Interviewer: A phenylalanine followed by two prolines marks the site on our target, a head decoration protein from bacteria.

The target sequence is: MTTAFPPKDPAAVLDYQVDWSAWLAEGETINEGAVAIAAPGLTVNPAGKTTAVSGGKVTFWLGGGVAETFCDVSCQVTTSAGRTDRRTIPLRVAARSIT

The starting minibinder, 65 residues long, is: SLRVRIIEIGGNRITIEYDPDTKTARITIEVKRPGEPILSQSMIVSEEELDEIIEWAKEQLKELS

This is the structural model for those sequences.
């Protein structure tokens, strides 16, 4: 199985980014209020973190998780042109060896 | 002083910015595919965690062969 990113430690609170710029048309923007991040088994935006949109980039934070599980993380956007699309990333949760 | 390494693996880019004074690295991982959104993560890691990141990257290389 391939994963896009290294395993996430359950205690880690890390930021992730989806840069939609190459998918967006010229002049098309992401509607900030229409961004949906779903991550069952994880905590989205823990400790006062927020999802941010800057240009075509969506940044969000993930915390928590149960070691030795896989969580599907999805980022859904709706654009100024009314286009909606979603990307789903499998993320492995595993304790990092520093403990 | 910062040392920077960029590794390109099968459309993924791994950027390692190592600071020998603090013995930490900033790791940026980007997953790029033509015409698709770029997925990325950035983290600050210790030297021990860096070894774990390298092992993960080796696993991705096996998938490319």
């Amino acid at each position: 199985m391939t994963t896009a990113f290294p395993p996430k430690d359950p205690a880690a609170v890390l930021d992730y980014q989806v840069d939609w710029s190459a998918w967006l048309a010229e002049g098309e923007t992401i509607n900030e209020g229409a961004v949906a991040i779903a991550a069952p088994g994880l905590t989205v935006n823990p400790a006062g973190k927020t999802t941010a949109v800057s240009g075509g980039k969506v940044t969000f934070w993930l915390g928590g998780g149960v070691a030795e599980t896989f969580c599907d993380v999805s980022c859904q956007v709706t654009t100024s042109a009314g286009r909606t699309d979603r990307r789903t990333i499998p993320l492995r949760v595993a304790a990092r060896s520093i403990t | 002083s910062l040392r920077v390494r960029i590794i390109e693996i099968g459309g993924n880019r791994i950027t390692i910015e190592y600071d020998p004074d603090t013995k930490t690295a900033r790791i940026t991982i980007e997953v790029k595919r033509p015409g698709e959104p770029i997925l990325s993560q950035s983290m600050i890691v210790s030297e021990e965690e860096l070894d774990e990141i390298i092992e993960w990257a080796k696993e991705q290389l096996k998938e490319l062969s």

How do they meet?

Designer: Every structure and binding effect here is computed, not measured. The binder's fourth strand pairs with a target strand through backbone hydrogen bonds to Gln17 and Asp19, while its helix lies against the target's Phe5, Pro6 and Pro7. Each mutant is compared with the parent, the best design so far.

Interviewer: What does Ile53→Glu do in the binder's helix?

Designer: It is predicted to bind better. Isoleucine rests against the target's Pro6, whereas glutamate forms a salt bridge with its Arg96. That charge pairing plausibly helps, though the pose also shifts. Among other changes, binder Arg26 gains a salt bridge to target Asp15, and binder Ile29 leaves target Phe5. This mutant becomes the parent.

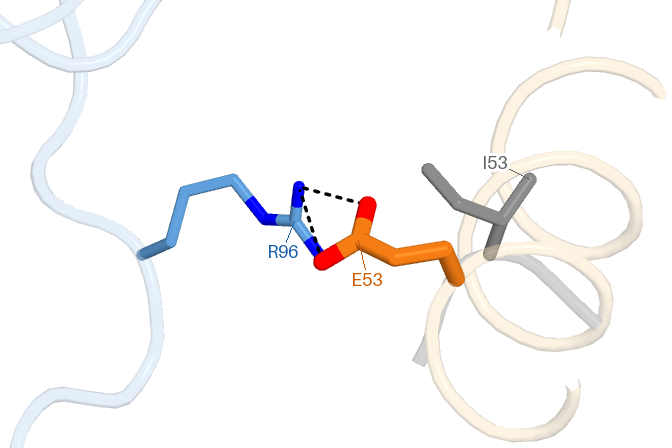
Ile53→Glu near Arg96, with the old binder laid onto the new pose, the old side chain gray, the new orange and the target residue blue. In every panel, a dashed line is a polar contact in that particular model; the text counts only contacts that most of the models share.

Interviewer: And Ser40→Tyr, on the binder's fourth strand?

Designer: A large predicted loss. The backbone hydrogen bond to target Gln17 remains, and the ring adds packing against that residue, so the contacts don't explain the drop.

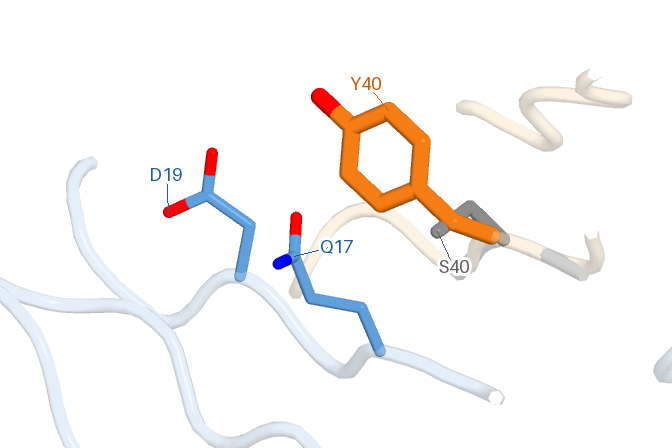
Ser40→Tyr beside target Gln17 and Asp19.

Interviewer: What about Arg26→Met, on its third strand?

Designer: That mutant is predicted to bind worse. Methionine is long but uncharged and finds no lasting partner on the target. Giving up the salt bridge to Asp15 is the likely cost.

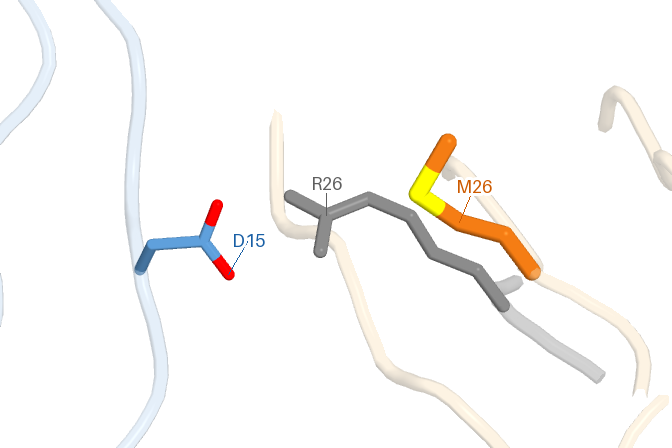
Arg26→Met with target Asp15.

Interviewer: How does Gln41→Ser fare on the fourth strand?

Designer: It is predicted to bind far worse. Glutamine lies against the target's Pro6, Leu14 and Tyr16, hydrogen bonding to Tyr16 and the Pro7 backbone. Serine touches Phe5 and Tyr16 but makes neither bond, probably because it is too short. The pose shifts too, and binder Ser42 loses its backbone bond to target Asp15.

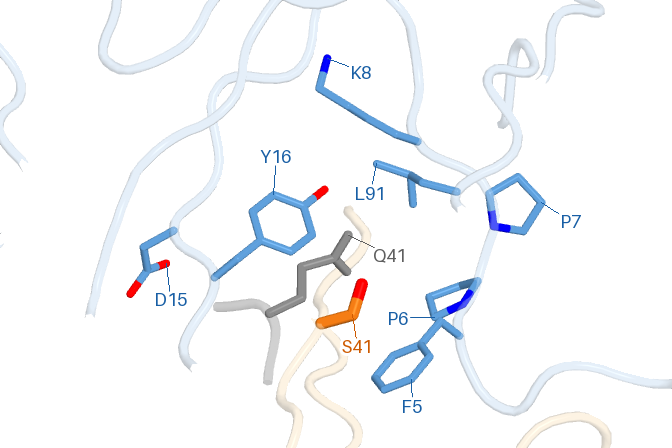
Gln41→Ser among target residues including Phe5, Pro6, Pro7, Asp15 and Tyr16.

Interviewer: What happens with Glu53→Met in the helix?

Designer: The predicted loss is large. The substitution removes the charge that pairs with target Arg96, which may be the cause. But the mutant can't be placed reliably on the target, so methionine's contacts are unknown.

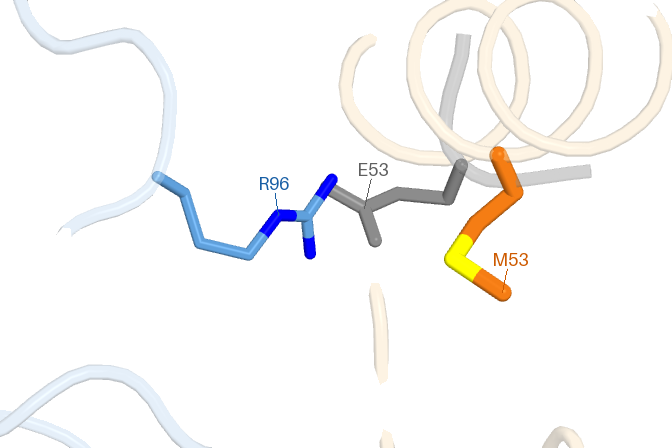
Glu53→Met near target Arg96, with the mutant laid onto the parent's pose.

Interviewer: And Ser40→Asp in the binder?

Designer: It is predicted to bind much worse. Like tyrosine, aspartate keeps the backbone bond to target Gln17 and adds packing there. Two very different replacements both lose, suggesting that a small, neutral side chain suits this spot, although the contacts don't show why.

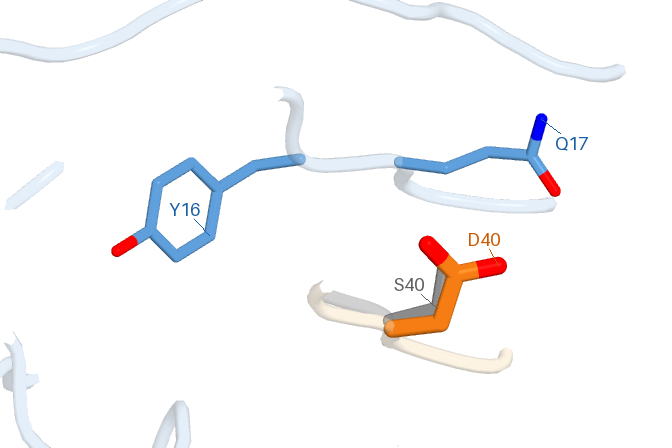
Ser40→Asp beside target Tyr16 and Gln17.

Interviewer: Further along that strand, what comes of Ser42→Val?

Designer: A large predicted loss. Valine retains serine's backbone bond to target Asp15 and also presses against that residue, while binder Arg26 loses its salt bridge to it. The branched, nonpolar side chain may crowd the charged pair apart.

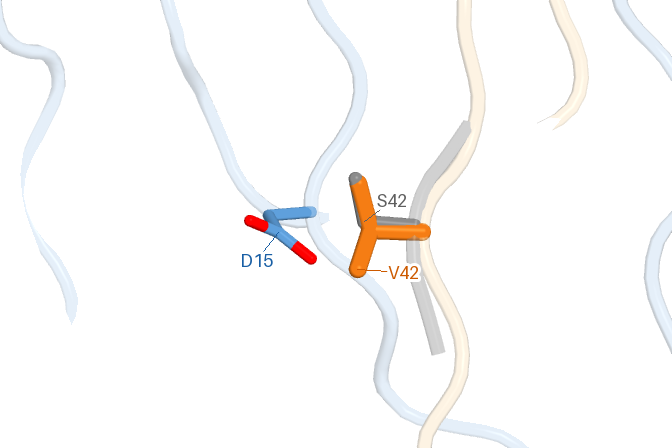
Ser42→Val beside target Asp15.

Interviewer: What about Pro37→Tyr, in the loop before that strand?

Designer: This mutant is predicted to bind far worse. Proline nestles against the target's Val18, Trp20 and Arg87. Tyrosine keeps Val18 and Arg87 but loses Trp20, and a new contact between binder Glu52 and target Ile98 doesn't compensate. Proline's compact, rigid ring probably both fits the surface and shapes the loop.

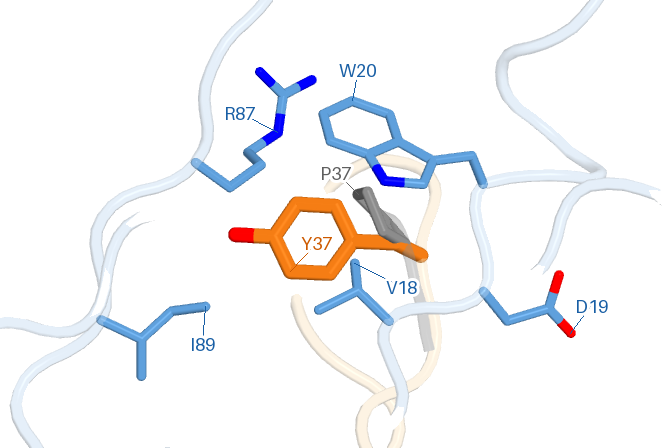
Pro37→Tyr among target Val18, Asp19, Trp20, Arg87 and Ile89.

Interviewer: How does the binder take Arg26→Thr?

Designer: It is predicted to bind worse. Threonine generally suits strands, but it is short and neutral, and no stable contact replaces arginine's salt bridge to target Asp15.

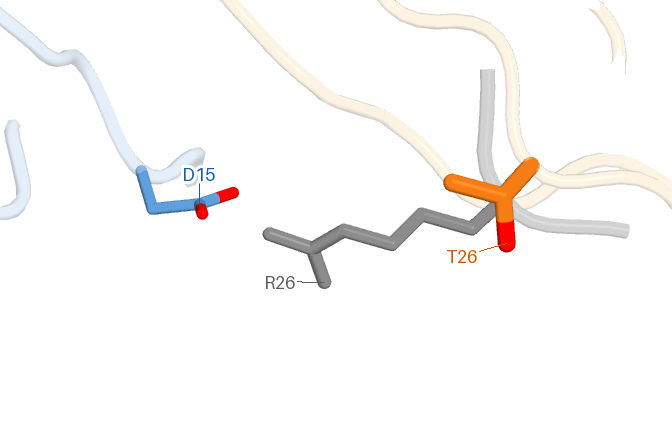
Arg26→Thr with target Asp15.

Interviewer: And Leu64→Arg, at the end of the helix?

Designer: Predicted binding is about the same, so leucine stays. Leucine only grazes target Ala4, and arginine only brushes Met1 and Thr2, so there seems little to gain or lose.

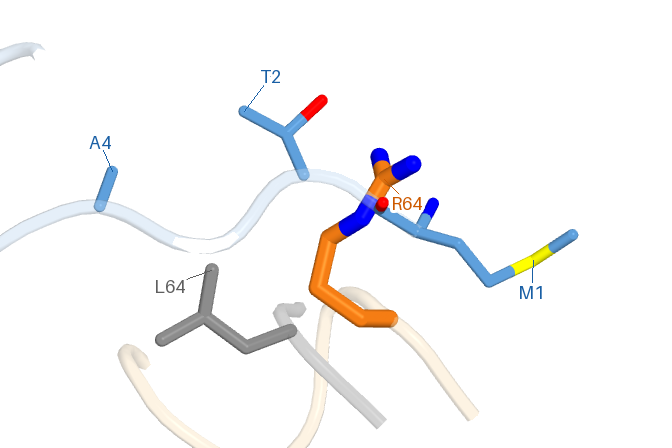
Leu64→Arg near target Met1, Thr2 and Ala4.

Interviewer: What does Ile38→Glu do on the fourth strand?

Designer: It brings a large predicted loss. The backbone bond to target Asp19 survives, but it now holds a negative side chain close to that negative aspartate. Repulsion is the likely explanation.

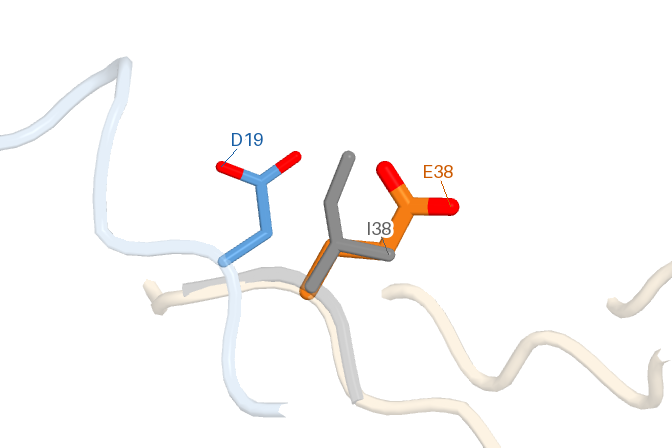
Ile38→Glu beside target Asp19.

Interviewer: And Ser42→Gly on the same strand?

Designer: A predicted gain, and the substitution joins Glu53 in the parent. The backbone bond to target Asp15 is unchanged, so the contacts offer no direct explanation. Since glycine beats serine and serine beats valine, less bulk beside Asp15 may be what matters, even though glycine usually disfavors strands.

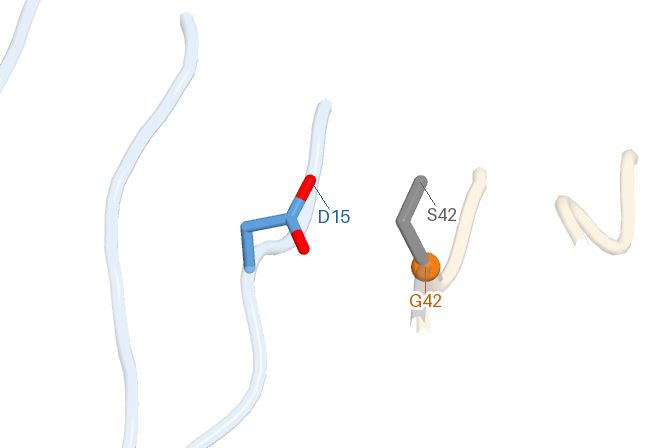
Ser42→Gly beside target Asp15.

Interviewer: How does Gln60→Phe fare in the helix?

Designer: It is predicted to bind better and is carried forward. Glutamine touches only target Pro7, while phenylalanine spans Phe5, Pro6 and Pro7. Aromatic rings pack well against prolines and other aromatics, which probably helps here. Elsewhere, binder Arg33 gains contact with target Met1 and a hydrogen bond to the Thr2 backbone, and binder Leu64 settles against Thr2.

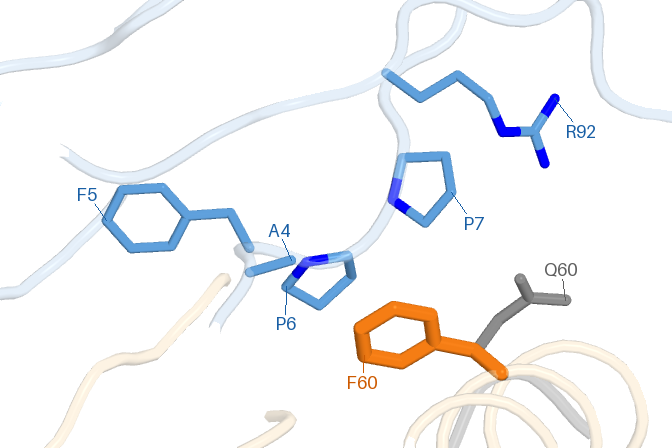
Gln60→Phe with target Ala4, Phe5, Pro6, Pro7 and Arg92.

Interviewer: What about Ser65→Gln, at the binder's C-terminus?

Designer: No real change is predicted, and the parent keeps serine. Serine scarcely reaches target Met1, and glutamine makes no consistent contact, as might be expected at the fringe of an interface.

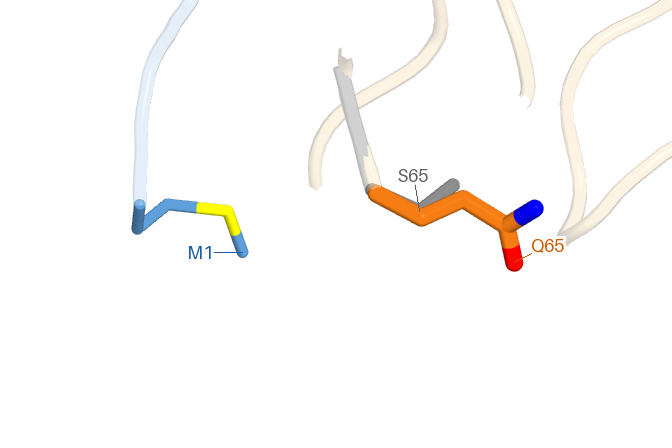
Ser65→Gln near target Met1.

Interviewer: And the binder's Arg26→Lys?

Designer: A predicted loss, even though lysine keeps the salt bridge to target Asp15. With methionine and threonine also losing, the preference seems to be for arginine itself, beyond its charge. Its flat guanidinium group can make two hydrogen bonds to a carboxylate, though the contacts don't establish that difference here.

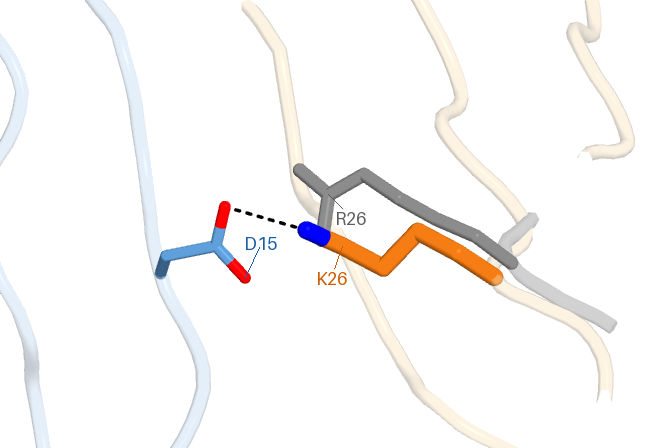
Arg26→Lys with target Asp15.

Interviewer: What does Thr22→Lys do in a binder loop?

Designer: It leaves predicted binding essentially unchanged and isn't kept. Neither side chain has a persistent contact with the target.

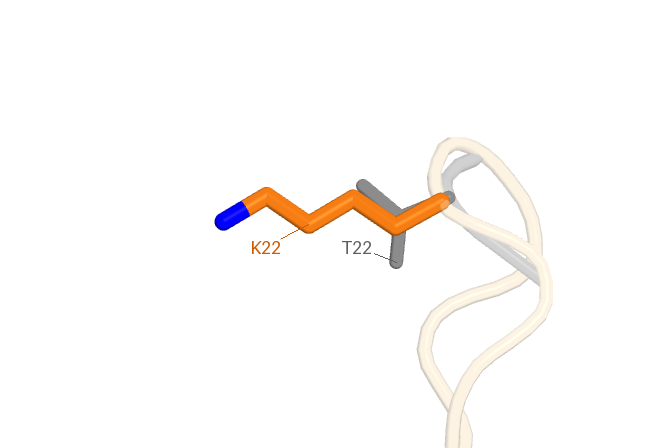
Thr22→Lys, with no target residue close enough to be drawn.

Interviewer: Which design comes out best overall?

Designer: The one carrying Ile53→Glu, Ser42→Gly and Gln60→Phe. It is predicted to bind far better than the starting design, and its interface is modelled with confidence.

Its sequence is: SLRVRIIEIGGNRITIEYDPDTKTARITIEVKRPGEPILSQGMIVSEEELDEEIEWAKEFLKELS

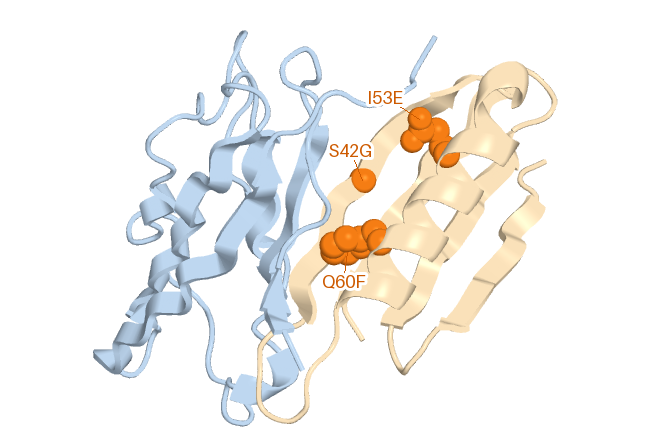
The whole final complex, with the target pale blue, the binder pale orange and the side chains that differ from the start as orange spheres.

Interviewer: So what does this target want from a binder?

Designer: The predictions favor a paired strand, with binder positions 38, 40 and 42 making backbone bonds to the target's Asp19, Gln17 and Asp15. Along it they prefer small residues, serine at 40 and glycine at 42, flanking a glutamine at 41 that reaches target Tyr16 and the Pro7 backbone. Just before the strand, proline at 37 fits against target Trp20.

Around that strand, they favor arginine at 26 for target Asp15, glutamate at 53 for target Arg96, and phenylalanine at 60 over the target's Phe5, Pro6 and Pro7. Binder Glu36, Leu39 and Trp56 also sit in the modelled interface, but no mutant tests them.

The predictions argue against negative charge at 38, larger side chains at 40 or 42, a shortened one at 41, a bulky aromatic at 37, and replacing binder Arg26 or Glu53. The substitutions at the peripheral positions 22, 64 and 65 make little predicted difference.